# Side-chain replacements in a minibinder against UPF0235 protein GYA65_16425

The target was UPF0235 protein GYA65_16425 from Actinomycetota.

Target sequence: MVRPHPNGAILAVRAVPGASAAKVVGLHGDELRIRVCSPPVDGRANEEIVKVLAAALGLRNRDVQLGSGHASRSKLLVVALPPAELLSRLQPWIGPERAPDR

Starting minibinder: MVEAVVRYVRERGLSEEEAARYVLELAGEEYRRLAAEGGPRARAAEDELVFEFHLSVARLVREGLMSRRVARAAQREFADLQVEADDRAAQ

Backbone model:
């Protein structure tokens, strides 16, 4: 799910920590599923989520900030893109023909 | 959960492979139950369970009851289990 924010857009993500590889997986419900290698302790998973998402969107790490959900797998990220542009860049993972990766 | 898991593994003298299986069974059964239940309360409990799983595995490694190799494999298996359970619940 993508919503407007004064500094760009809010993106709802669902983290899968401890995974074999770090990647944006695809849409699952209203959340973008992101796998990260880091365990969910010590904030390392949060840093990895930012890096993975920024790279997937062609942004700098500073353009993606954790807004809420520091201790939860369900997180809200503030992305420095207008909502429509964010959705456009996410199309490879949320297009109608794509299924979630396991 | 962390204290109970470590105590059980130590008291029963489980091998690291048996310890990994034990933690995965315990966490996996509960995760599937929560994912099937659904709703905000169940999702919050899922988050706590995932956190507790990783703390348990980290503690087992710290206590010398599990190698880092086996711990990493258990983490990967649990990540796959989470995805499978979440996908089944979305049907």
């Amino acid at each position: 799910m993508v919503r407007p924010h004064p500094n760009g857009a809010i993106l709802a993500v669902r983290a899968v920590p401890g995974a074999s590889a770090a990647k944006v997986v695809g849409l699952h419900g209203d959340e973008l599923r992101i796998r990260v290698c880091s365990p969910p302790v010590d904030g390392r998973a949060n840093e990895e989520i930012v890096k993975v998402l920024a790279a997937a969107l062609g942004l700098r790490n500073r353009d993606v900030q954790l807004g809420s959900g520091h201790a939860s797998r369900s997180k809200l990220l503030v992305v420095a893109l207008p909502p429509a542009e964010l959705l456009s860049r996410l199309q490879p993972w949320i297009g109608p023909e794509r299924a979630p990766d396991r | 959960m962390v204290e109970a898991v470590v105590r059980y593994v130590r008291e029963r003298g489980l091998s690291e492979e048996e310890a990994a299986r034990y933690v995965l069974e315990l966490a996996g059964e509960e995760y599937r139950r929560l994912a099937a239940e659904g709703g905000p309360r169940a999702r919050a409990a899922e988050d706590e369970l995932v956190f507790e799983f990783h703390l348990s595995v980290a503690r087992l490694v710290r206590e010398g009851l599990m190698s880092r190799r086996v711990a990493r494999a258990a983490q990967r298996e649990f990540a796959d289990l989470q995805v499978e359970a979440d996908d089944r619940a979305a049907q």

All structures and binding effects here were model predictions, and experiments might show otherwise.

## D47G

The first variant put glycine in place of D47, on the binder's third helix. The aspartate lay against target S72, hydrogen-bonded to it, and formed a salt bridge with target R73. D47G was predicted to impair binding severely, and the starting sequence remained the working design. No reliable pose emerged, probably because glycine could make neither side-chain interaction and tends to loosen helices.

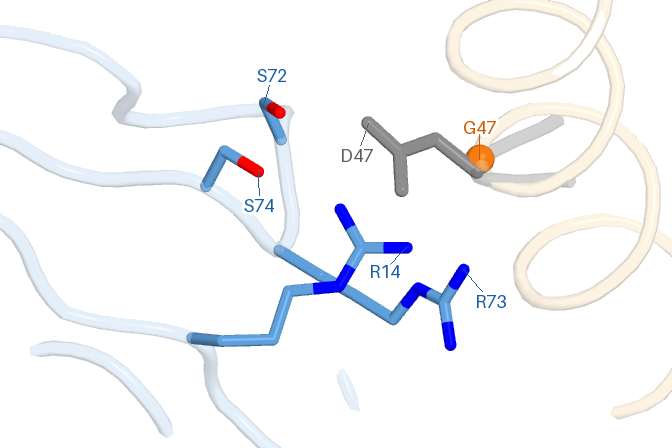
D47G overlaid on the earlier pose, with the old residue gray, the new one orange, and target R14, S72, R73 and S74 blue. The close-ups each come from a single predicted structure, whose polar contacts are dashed; the description keeps to bonds found in a majority of the models.

## E46K

E46K reversed the charge of the neighbouring glutamate, which bridged target R14 and R73. Predicted binding suffered badly, and E46 stayed. The binder could not be placed with confidence; a lysine between two arginines presumably turned attraction into repulsion.

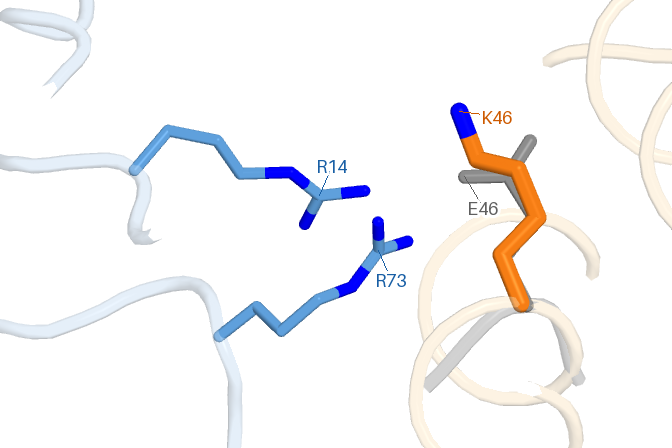
E46K overlaid on the earlier pose, beside target R14 and R73.

## F51Q

Farther along helix 3, F51Q replaced a ring that rested on target V41. This was predicted to improve binding, and the variant became the working design. The glutamine only grazed target P40, so its contacts did not explain the gain. A smaller, polar side chain may have been easier to accommodate beside this loop.

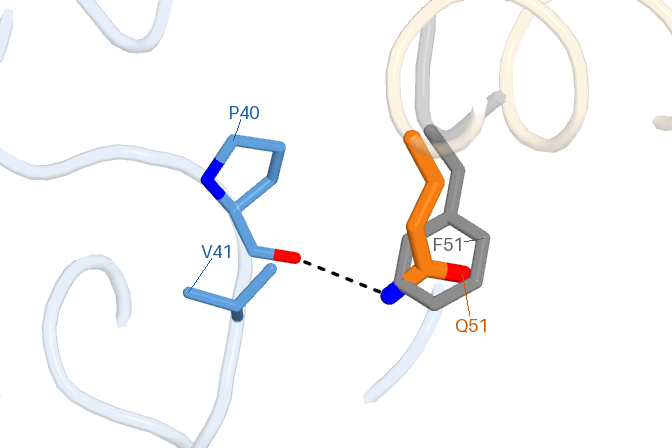
F51Q with target P40 and V41.

## D87T

On helix 4, D87T removed an aspartate that paired with target R33 and hydrogen-bonded to target H28. The prediction was a large impairment of binding, and the variant was dropped. It had no dependable pose, plausibly because neutral threonine could not replace the salt bridge.

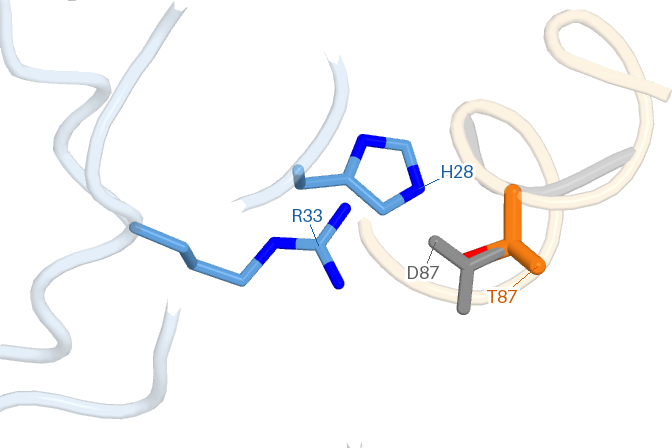
D87T superimposed on the earlier pose, near target H28 and R33.

## H54V

Binder H54, on helix 3, lay against target P39 and P40. The replacement H54V was predicted to impair binding sharply, so histidine was retained. The resulting pose was uncertain. Valine was probably too short to cover the prolines as a flat ring could.

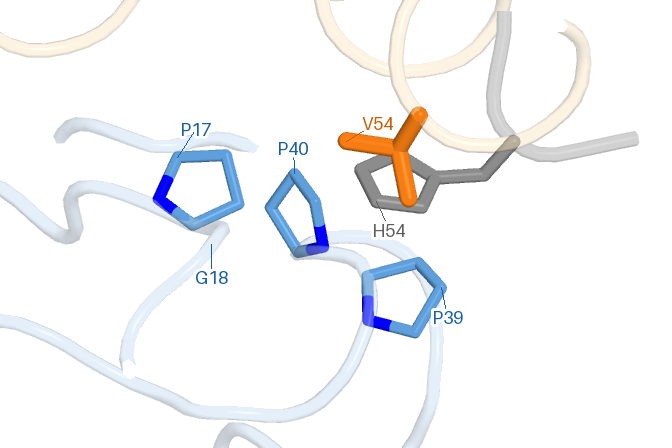
H54V with target P17, G18, P39 and P40.

## D47I

D47I put a branched hydrocarbon where aspartate engaged target S72 and R73. Modelled binding was greatly impaired, and the working design stood. No convincing complex formed. Together with the glycine result, this suggested that bulk could not substitute for the aspartate's polar interactions.

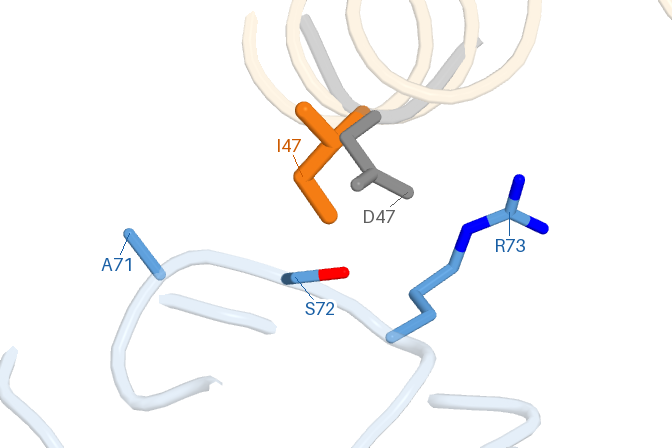
D47I laid onto the earlier pose, with target A71, S72 and R73.

## Q51W

Q51W exchanged the glutamine that brushed target P40 for tryptophan. It was predicted to impair binding heavily, and Q51 was kept. The binder's placement became unreliable. With glutamine ahead of phenylalanine and tryptophan far behind glutamine, a large aromatic group seemed a poor fit against this loop.

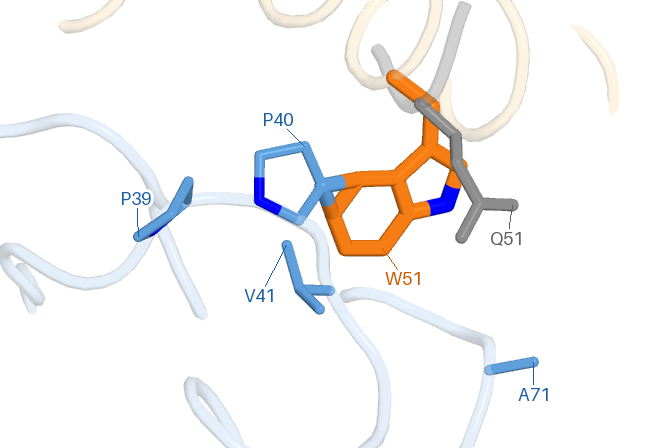
Q51W with target P39, P40, V41 and A71.

## R43N

R43N shortened a helix 3 arginine with mixed contacts: a salt bridge to target E31, a hydrogen bond to target S74, and a like charge nearby in target R14. The replacement was predicted to impair binding and was set aside. Asparagine made only glancing contact with target R73. The lost interactions apparently outweighed any relief from repulsion.

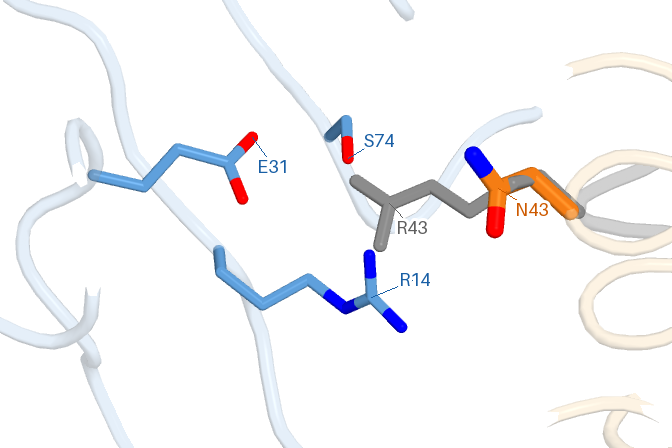
R43N with target R14, E31 and S74.

## R43E

R43E put an acid where the arginine met target E31 and S74, close to target R14. A large loss of binding was predicted, leaving the working design unchanged. There was no trustworthy pose, but repulsion from target E31 may have overridden any attraction to R14.

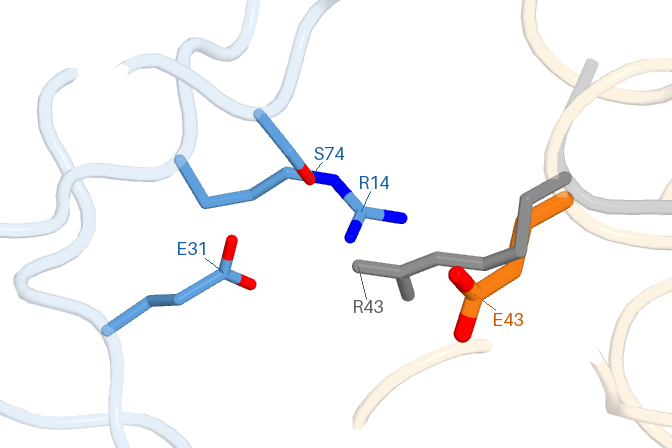
R43E beside target R14, E31 and S74.

## R43Y

R43Y traded the same arginine, partner to target E31 and S74, for a neutral aromatic residue. This too was predicted to impair binding strongly and was discarded. No clear pose was found. All three results at this position were consistent with a need for a long, positive side chain reaching target E31.

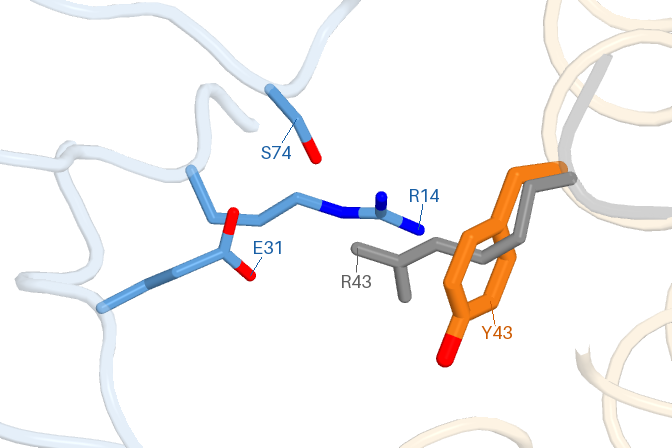
R43Y overlaid on the earlier pose, with target R14, E31 and S74.

## P40R and A44R

This variant combined P40R and A44R near the start of the binder's third helix, where neither original residue touched the target consistently. The pair was predicted to improve binding, and both entered the working design. Neither arginine made a lasting target contact either. An effect on the helix or on overall charge was possible, but the contacts offered no explanation, and neither replacement could be credited alone.

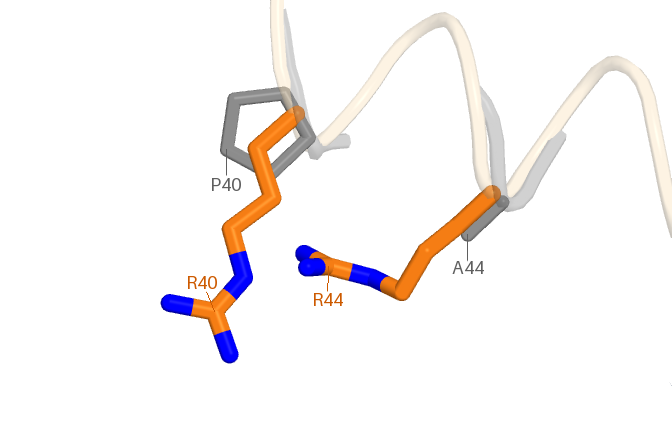
Binder replacements P40R and A44R, with no target residue near enough to draw.

## R76K

On helix 4, R76K swapped one basic residue for another at a position resting against target S20. Binding was predicted to be far weaker, and the variant was not kept. Lysine still lay against S20, so the contacts left this large loss unexplained.

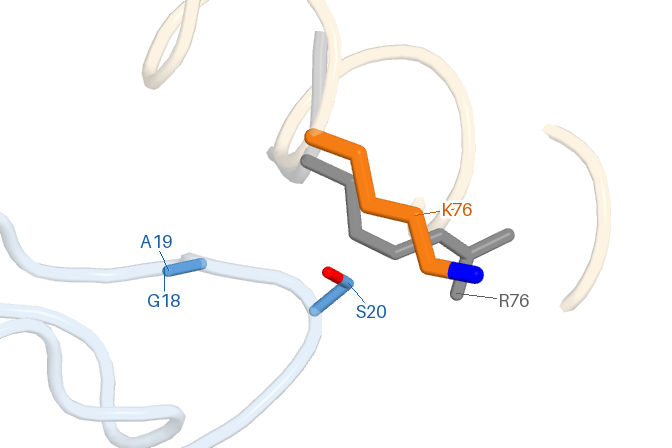
R76K with target G18, A19 and S20.

## D86N

In the working design, D86 on helix 4 formed a salt bridge with target R14. D86N, which kept the shape but removed the charge, was predicted to impair binding severely, and aspartate stayed. The variant lacked a reliable pose, suggesting that the charge pairing mattered here.

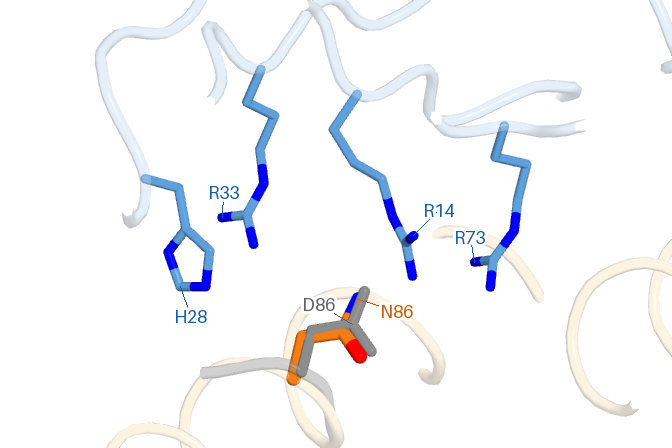
D86N laid onto the earlier pose, with target R14, H28, R33 and R73.

## D47N

D47N made the same acid-to-amide exchange opposite target S72 and R73. Predicted binding fell steeply, and D47 was again retained. The complex could not be modelled confidently. Since asparagine can still form hydrogen bonds, the likeliest common fault of glycine, isoleucine and asparagine was the missing negative charge beside target R73.

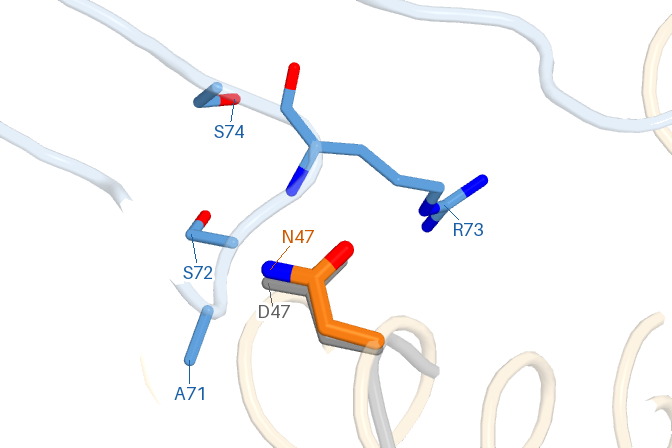
D47N superimposed on the earlier pose, with target A71, S72, R73 and S74.

## R76Q

R76Q replaced the arginine lying on target S20 with a neutral amide. It was predicted to impair binding and was not carried forward. Glutamine touched target A19 and S20 and hydrogen-bonded to both the side chain and backbone of S20. However, binder R72 lost its hydrogen bonds to the backbone of target G18 and A19, which may have cost more than the new contacts gained.

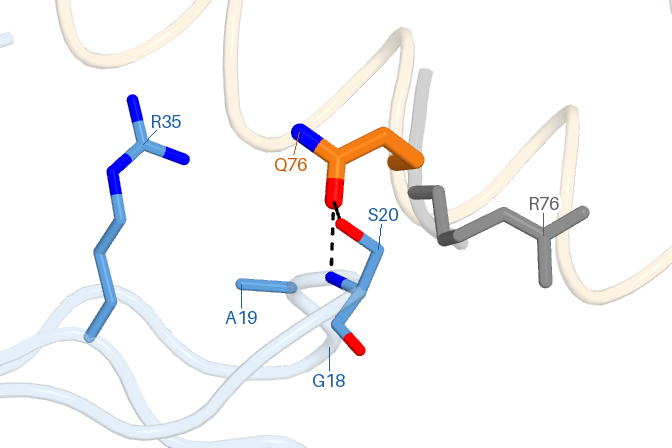
R76Q with target G18, A19, S20 and R35.

## R76V

R76V placed a small hydrophobic residue where arginine met target S20. The replacement was predicted to improve binding and joined the working design. Valine kept the contact with S20, and binder R72 kept its bonds to the target backbone. A compact side chain perhaps sat against this loop more easily than flexible arginine, lysine or glutamine, although that did not explain why lysine fared so much worse than arginine.

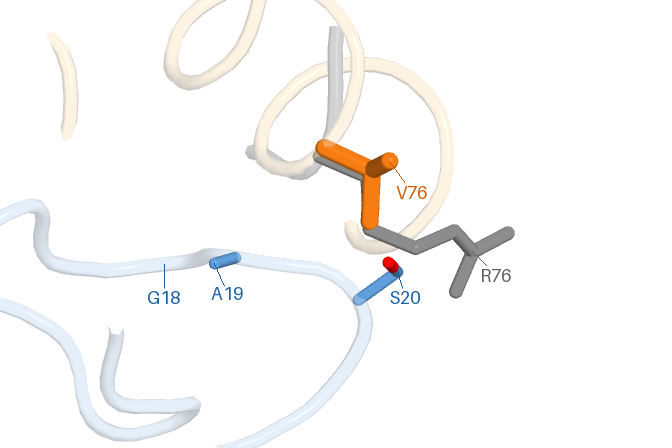
R76V with target G18, A19 and S20.

## The design with P40R, A44R, F51Q and R76V

The best design carried these four replacements: MVEAVVRYVRERGLSEEEAARYVLELAGEEYRRLAAEGGRRARRAEDELVQEFHLSVARLVREGLMSRRVARAAQVEFADLQVEADDRAAQ

It was predicted to bind far better than the starting design, and its interface was modelled with confidence. In this complex, binder Q51 hydrogen-bonded to the backbone of target P40, while binder L55 covered target V41.

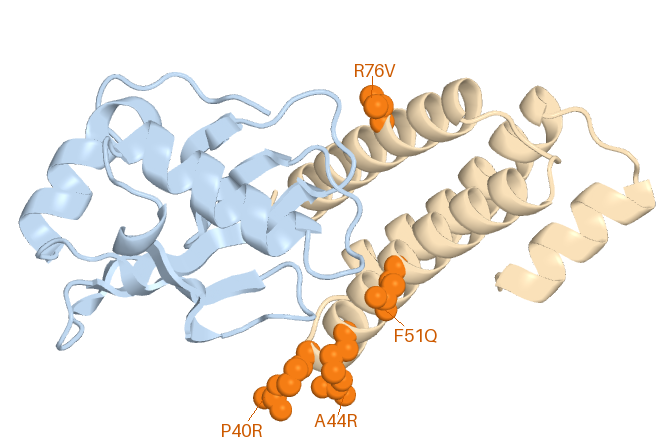
The final complex, with the target pale blue, the binder pale orange and the changed side chains as orange spheres.

## What the predictions favored

Above all, the predictions favored binder acids facing target arginines: E46 with R14 and R73, D47 with R73, D86 with R14, and D87 with R33. They also favored arginine at binder position 43, reaching target E31 and S74, and histidine at 54, against target P39 and P40.

At two binder positions facing target loops, smaller residues were preferred: polar glutamine at 51 and compact valine at 76. Arginines at binder positions 40 and 44 helped as a pair, without steady contact. Other contacts were never probed by replacement, including binder Y31, V50 and Q82 around target R73, and binder D80 with target R35.

The changes to avoid, by these predictions, were neutralizing or reversing the tested acids, even with a matching amide, giving up the positive charge at 43, and placing valine at 54, a bulky aromatic at 51, or lysine or glutamine at 76. New hydrogen bonds near target S20 appeared a poor trade when binder R72 lost its hold on the target backbone.